# Side-chain swaps in a minibinder against a DUF2141 protein

The starting design is an 85-residue, four-helix minibinder that sits against the strands and loops of a DUF2141 domain-containing protein from Sphingomonadales. All structures and binding effects described here are computed, not measured.

Target sequence: MKRVAAFALLTLLVGAAPPPEGVLTMHVANVRNAKGRVHVDVCPQAKFLKEDCPWSGVAPAQAGMTTVTVRGLPAGSYAVQAFHDANANGKVDRALFGIPKEGVGFSNDAPIRMAPPKWAAAVFAFDGRAQTIALKLRYFL

Starting design: NEEEKEELEAELRFVARMVRFYGNKFPKMRDELEDFYRKYKEVVDAGGDDADEKIERLLDELIEELKEKDPEAARQIEEFLDFLR

Predicted complex (target, then binder):
Amino acid sequence: MKRVAAFALLTLLVGAAPPPEGVLTMHVANVRNAKGRVHVDVCPQAKFLKEDCPWSGVAPAQAGMTTVTVRGLPAGSYAVQAFHDANANGKVDRALFGIPKEGVGFSNDAPIRMAPPKWAAAVFAFDGRAQTIALKLRYFL
Amino acid sequence: NEEEKEELEAELRFVARMVRFYGNKFPKMRDELEDFYRKYKEVVDAGGDDADEKIERLLDELIEELKEKDPEAARQIEEFLDFLR
Repeated sequence: MKRVAAFALLTLLVGAAPPPEGVLTMHVANVRNAKGRVHVDVCPQAKFLKEDCPWSGVAPAQAGMTTVTVRGLPAGSYAVQAFHDANANGKVDRALFGIPKEGVGFSNDAPIRMAPPKWAAAVFAFDGRAQTIALKLRYFL
Repeated sequence: NEEEKEELEAELRFVARMVRFYGNKFPKMRDELEDFYRKYKEVVDAGGDDADEKIERLLDELIEELKEKDPEAARQIEEFLDFLR
């Protein structure tokens, strides 16, 4: 008797609406020049510091501050990773040893002082509606 | 060319900062880290078509020495280098 009721309840969850999705606006500061593009990745914890985050955006670079918008972002916890792609190749250009040639930055200005940024420092909550954040690029070179 | 020279000099300044940072954090390895910087600088100053290859060998040698003598230093430096790459 008990198993039939539990099974029927599970089958009634068909067709759940997708979670609300919203717009994240990012003001990326400390952009050194107007060459190329500014890229942002909006990453859940499982993708933090990895390539191919599920949400990304790009805008033509503007010296000083470049605004990038990501649409269709569901509510959740995320970190932003940003870089200035000055040659527009879609990747962080690297010097010898892998040192980024161009600015990189993280949400909440998570520190990168001779160590990778921590998820706990970069994470923010997105409410699924419309939210604006700011972050600064840092330059190793 | 001039752009390549400026880039190598900027990299050298970064390497100097990294060596100072990790030398302070891991004093047991300070001499090895400073020796790495001196050799790195010599390769940059000398130039040549094989500079990149020489620098990669210097880095490999440093990492192997760190793994042997101070594995925690090796782990933290490798973690940061992996993040950069």

Helix 1 of the binder runs across the site, touching target residues that include F97, M114 and F140. Helices 2 and 3 meet the target around L96 and F97, while helix 4 covers a patch including target I112, P116 and P117. Each design below makes one swap in the parent sequence, meaning the highest-ranked binder so far, and is compared with it.

## L59W

L59, on helix 3, rests against target F97. Does a much larger tryptophan help? The calculation has no clear preference, and leucine stays. W59 still touches target F97, but binder V15 and F36 lose their contacts with it, so the ring may just trade one interaction for others.

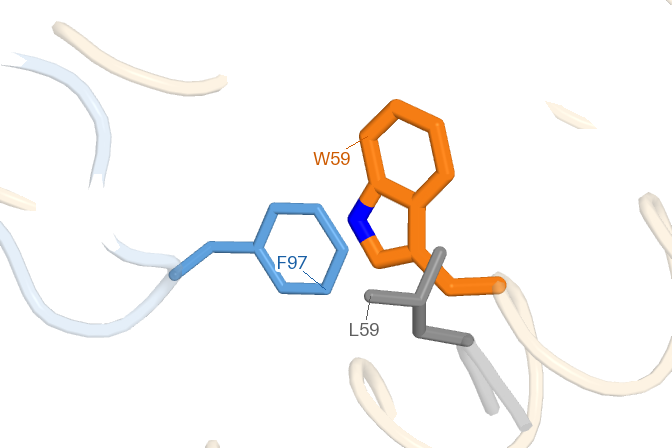
L59W beside target F97, with the old side chain gray, the new one orange and target residues blue. In every panel, a dashed line is a polar contact in that particular model; the description keeps to bonds found in a majority of the models.

## Y40F

Y40, on helix 2, only grazes target L96. What happens without its hydroxyl? The swap is favored by the calculation and enters the parent sequence. F40 packs against target L96 and F97, although two hydrogen bonds elsewhere disappear. A wholly nonpolar ring probably suits this greasy pair better.

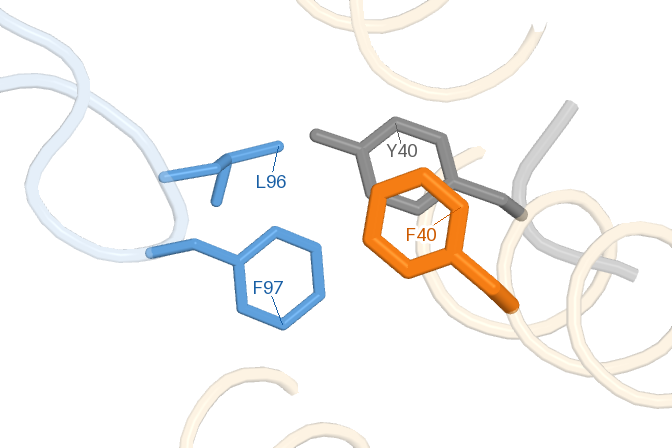
Y40F with target L96 and F97.

## F80L

F80, on helix 4, lies against target M114 and A115. Can leucine do the same job? This design is disfavored, so phenylalanine remains. L80 reaches the same target residues, but its smaller side chain may fill the space less completely.

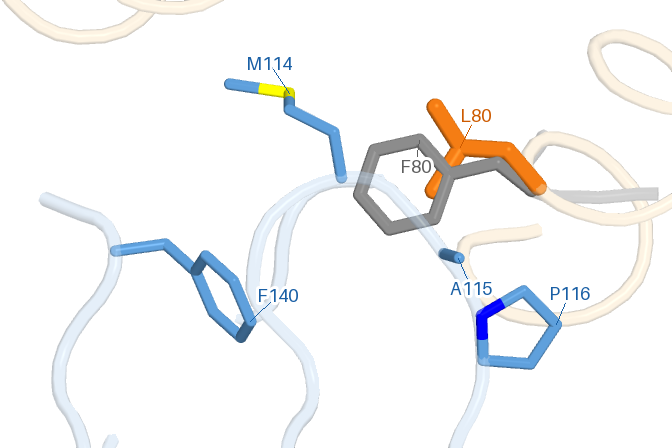
F80L with target M114, A115, P116 and F140.

## A10I

A10, on helix 1, just brushes target L141. Is a longer reach useful? The calculation disfavors isoleucine, and it is dropped. Both I10 and binder F14 now pack on target L141, while binder E7 stops packing on target K101. The added bulk may shift the helix unhelpfully.

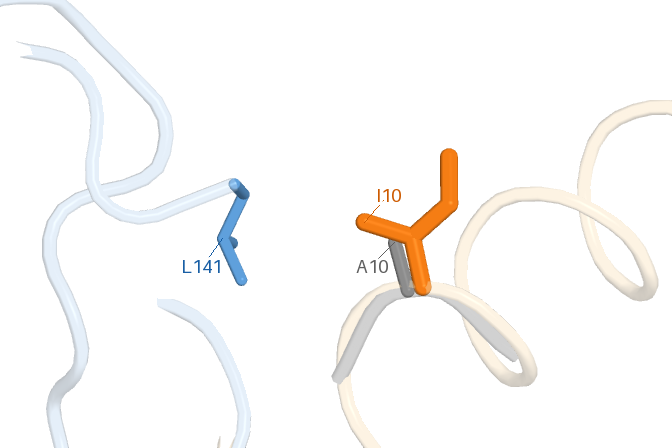
A10I beside target L141.

## M18I

M18, on helix 1, touches target M114. Will another hydrophobic residue of similar size serve? Isoleucine is strongly disfavored, and methionine stays. I18 still meets target M114, so the contacts do not explain the drop. Perhaps a branched side chain fits less well than a flexible one.

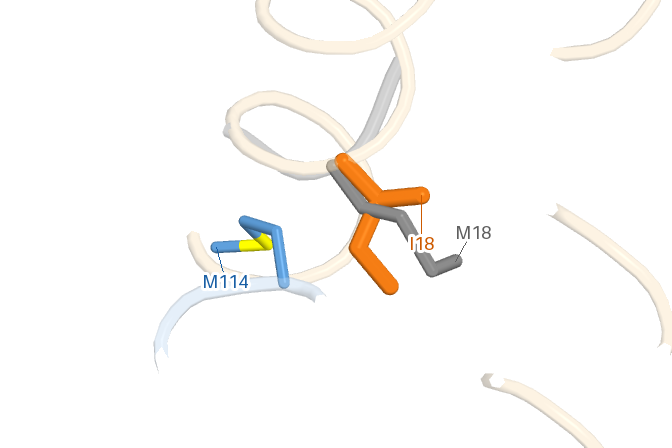
M18I beside target M114.

## F83V

F83, on helix 4, nestles among target L49, F106, I112, P116 and P117. Is valine enough here? The calculation strongly disfavors it, and the parent sequence stands. No reliable binding arrangement is predicted, plausibly because valine is too short to span this hydrophobic pocket.

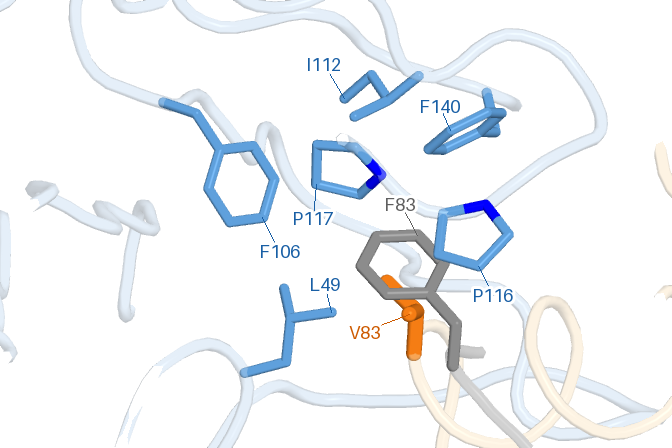
F83V with target L49, F106, I112, P116, P117 and F140.

## F80R

Could arginine replace the F80 ring that covers target M114 and A115? This swap is heavily disfavored and is set aside. The binder can no longer be placed on the target with confidence. Burying a charge is probably costly and, taken with the leucine result, this suggests a need for a large nonpolar ring.

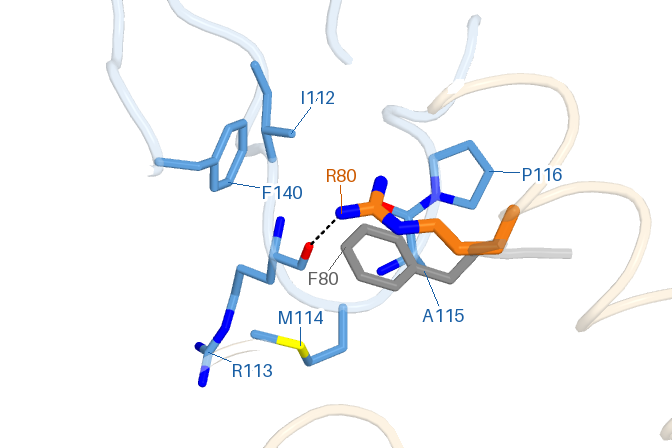
F80R with target I112, R113, M114, A115, P116 and F140.

## L59F

L59 contacts the ring of target F97, so does phenylalanine make a better partner? The calculation rates the two about equally, and leucine is retained. F59 makes no consistent target contact. As with tryptophan, the ranking seems insensitive to extra bulk here.

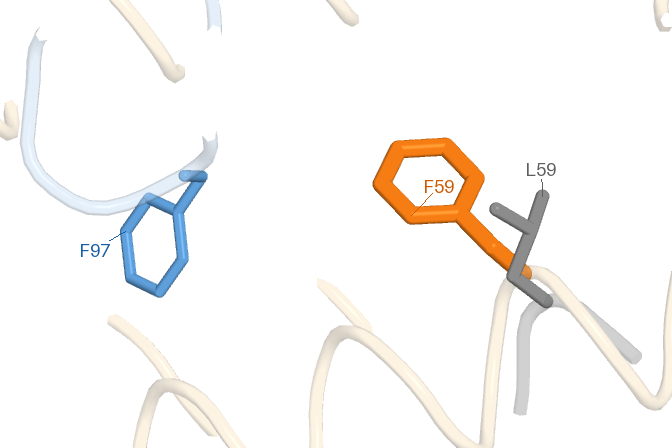
L59F with target F97.

## E11V

E11, on helix 1, lies against target A95, L96 and L141. How does a small, uncharged valine fare? It is favored by the calculation and joins F40 in the parent sequence. V11 touches target I99 and L141, and binder E7, L8 and A10 pick up contacts nearby. The likely benefit is removing a charge from hydrophobic surroundings.

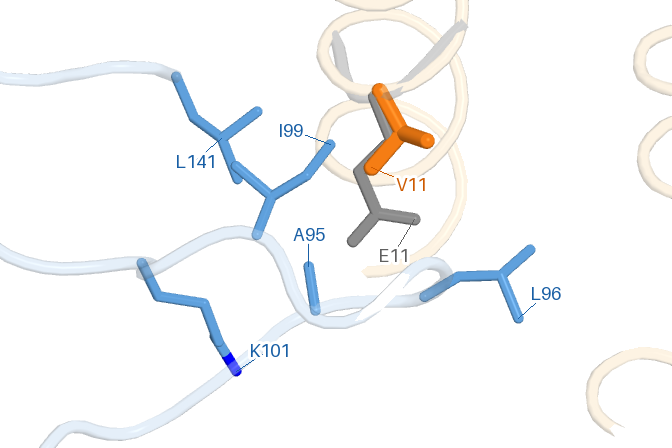
E11V with target A95, L96, I99, K101 and L141.

## L84W

L84, at the end of helix 4, touches target P100 and F140, and its backbone hydrogen-bonds to target R94. Is there room for tryptophan? The design is strongly disfavored and goes no further. W84 keeps those interactions and adds target G98, I99, V104 and I112, while helix 1 contacts rearrange. The longer contact list may reflect crowding more than a good fit.

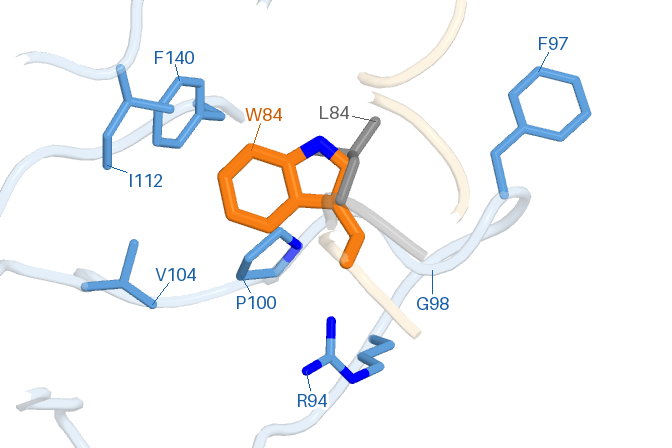
L84W with target R94, F97, G98, P100, V104, I112 and F140.

## F21M

F21, on helix 1, leans on target M114. Can methionine stand in for the ring? The calculation is essentially neutral, leaving the parent sequence unchanged. M21 keeps the contact, which suggests that aromatic character is optional here.

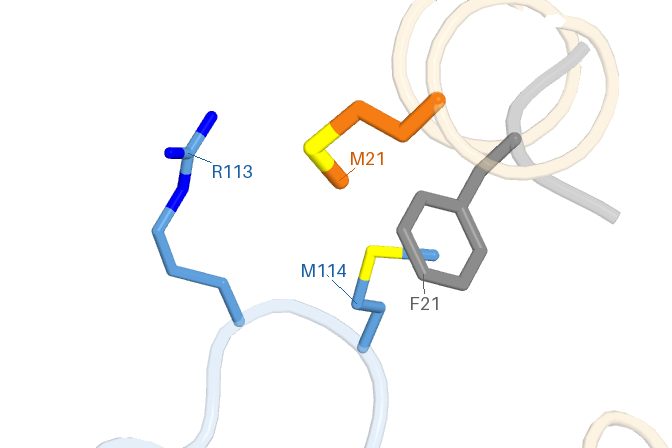
F21M with target R113 and M114.

## Y22M

Y22, on helix 1, hydrogen-bonds to the backbone of target M114. What does methionine do in its place? It is strongly disfavored by the calculation, so tyrosine stays. M22 packs on target M114 but cannot donate that bond. Binder Q76 now bonds to the same residue's backbone, apparently without making up for the tyrosine.

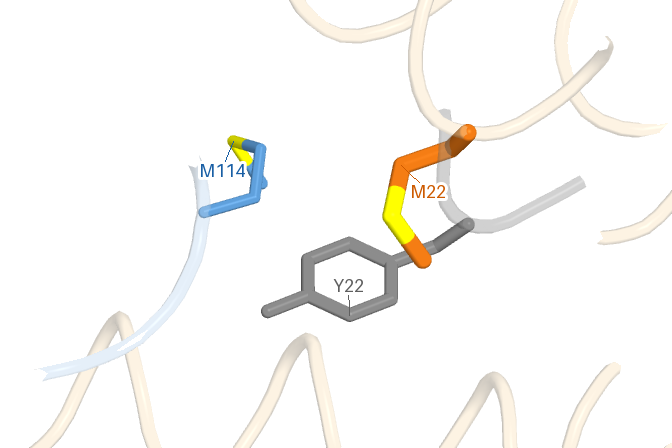
Y22M beside target M114.

## E79M

E79, on helix 4, sits against target P116. Does an uncharged side chain suit it better? The computed ranking hardly moves, and glutamate is kept. M79 makes the same contact, perhaps because either side chain can lay its carbon atoms against the proline.

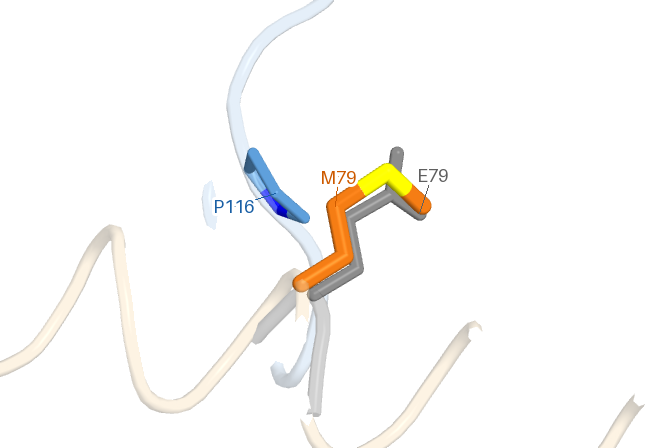
E79M beside target P116.

## F21L

What if leucine takes over the contact between binder F21 and target M114? The swap is neither favored nor disfavored, and F21 remains. L21 touches target R113 as well as M114, with gains and losses elsewhere. Like methionine, it seems to offer enough nonpolar surface.

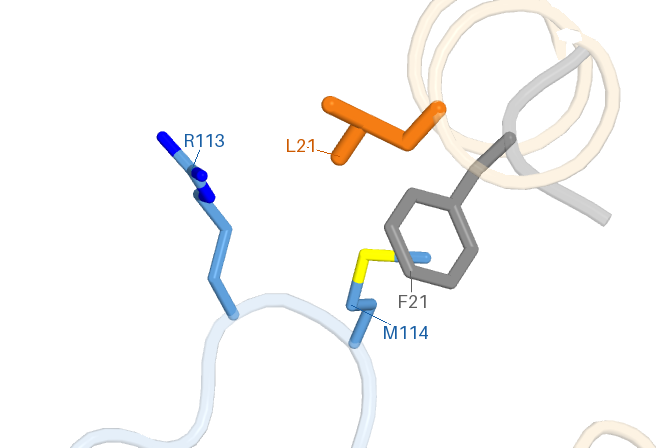
F21L with target R113 and M114.

## I55G

I55, on helix 3, packs against target L96 and F97. What follows from removing its side chain altogether? The calculation favors glycine, which is carried into the parent sequence. G55 scarcely reaches target F97, but binder V11 now meets target L96 and F97, and binder F40 regains target L96. Although some other contacts are lost, the freed space may let this target pair settle more comfortably between the helices.

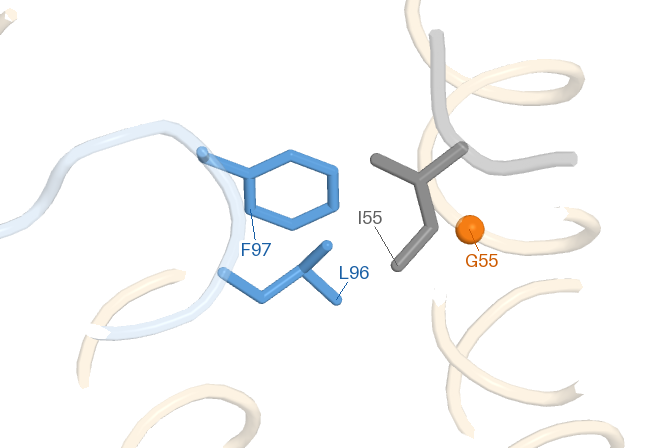
I55G with target L96 and F97.

## R17Q

R17, on helix 1, hydrogen-bonds to the backbone of target F140. Does a shorter, neutral glutamine change things? The design comes out about level, and arginine stays. Q17 loses the bond and only skims target M114, so that bond probably contributes little.

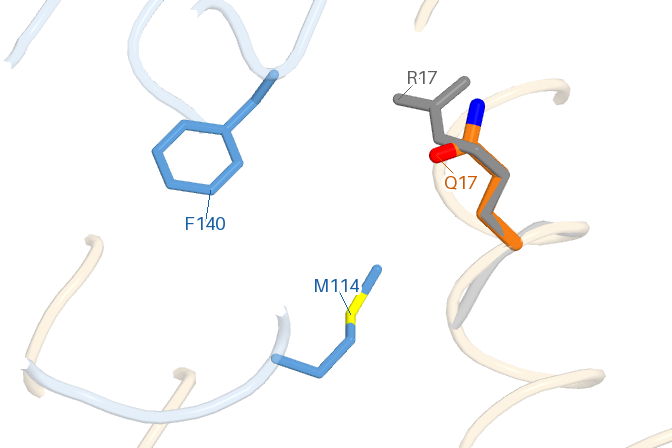
R17Q with target M114 and F140.

## F14R

F14, on helix 1, contacts target I99, M114 and F140. How does arginine compare? It is disfavored by the calculation and is not kept. R14 still touches target I99 and F140 and bonds to the latter's backbone, but it loses target M114, and binder R17 loses its own bond. A charged group probably replaces the ring poorly in this nonpolar cluster.

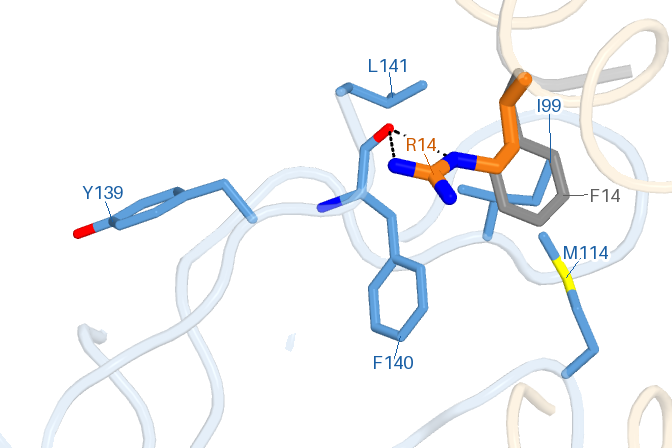
F14R with target I99, M114, Y139, F140 and L141.

## E11V+Y40F+I55G

The best design overall carries E11V+Y40F+I55G. The calculation strongly favors it over the starting design, and its interface is predicted with confidence.

Final sequence: NEEEKEELEAVLRFVARMVRFYGNKFPKMRDELEDFYRKFKEVVDAGGDDADEKGERLLDELIEELKEKDPEAARQIEEFLDFLR

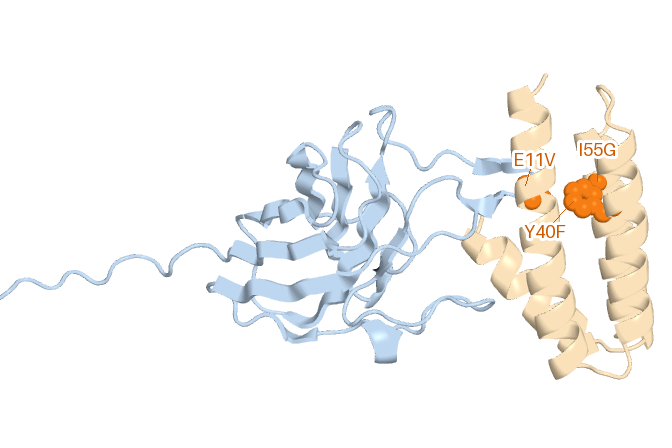
The whole final complex, with the target pale blue, the binder pale orange and the side chains that differ from the start as orange spheres.

## What this target wants from a binder

The predictions favor a mostly hydrophobic face with carefully sized side chains. On the binder, that means phenylalanine at 83 for the pocket lined by target F106 and I112, and phenylalanines at 14 and 80 beside target M114 and F140. Target M114 also appears to prefer a flexible methionine at binder position 18 and a tyrosine at 22 to bond with its backbone.

Around target L96 and F97, the predictions favor nonpolar surfaces with some room to spare: valine at binder position 11, phenylalanine at 40 and glycine at 55. Binder positions 17, 21, 59 and 79 tolerate the swaps tried without clear gain.

The calculation argues against arginine at binder positions 14 and 80, smaller side chains at 80 and 83, isoleucine at 18, and giving up the tyrosine at 22. It also disfavors extra bulk at 10 and 84, even though the larger residues touch more of the target.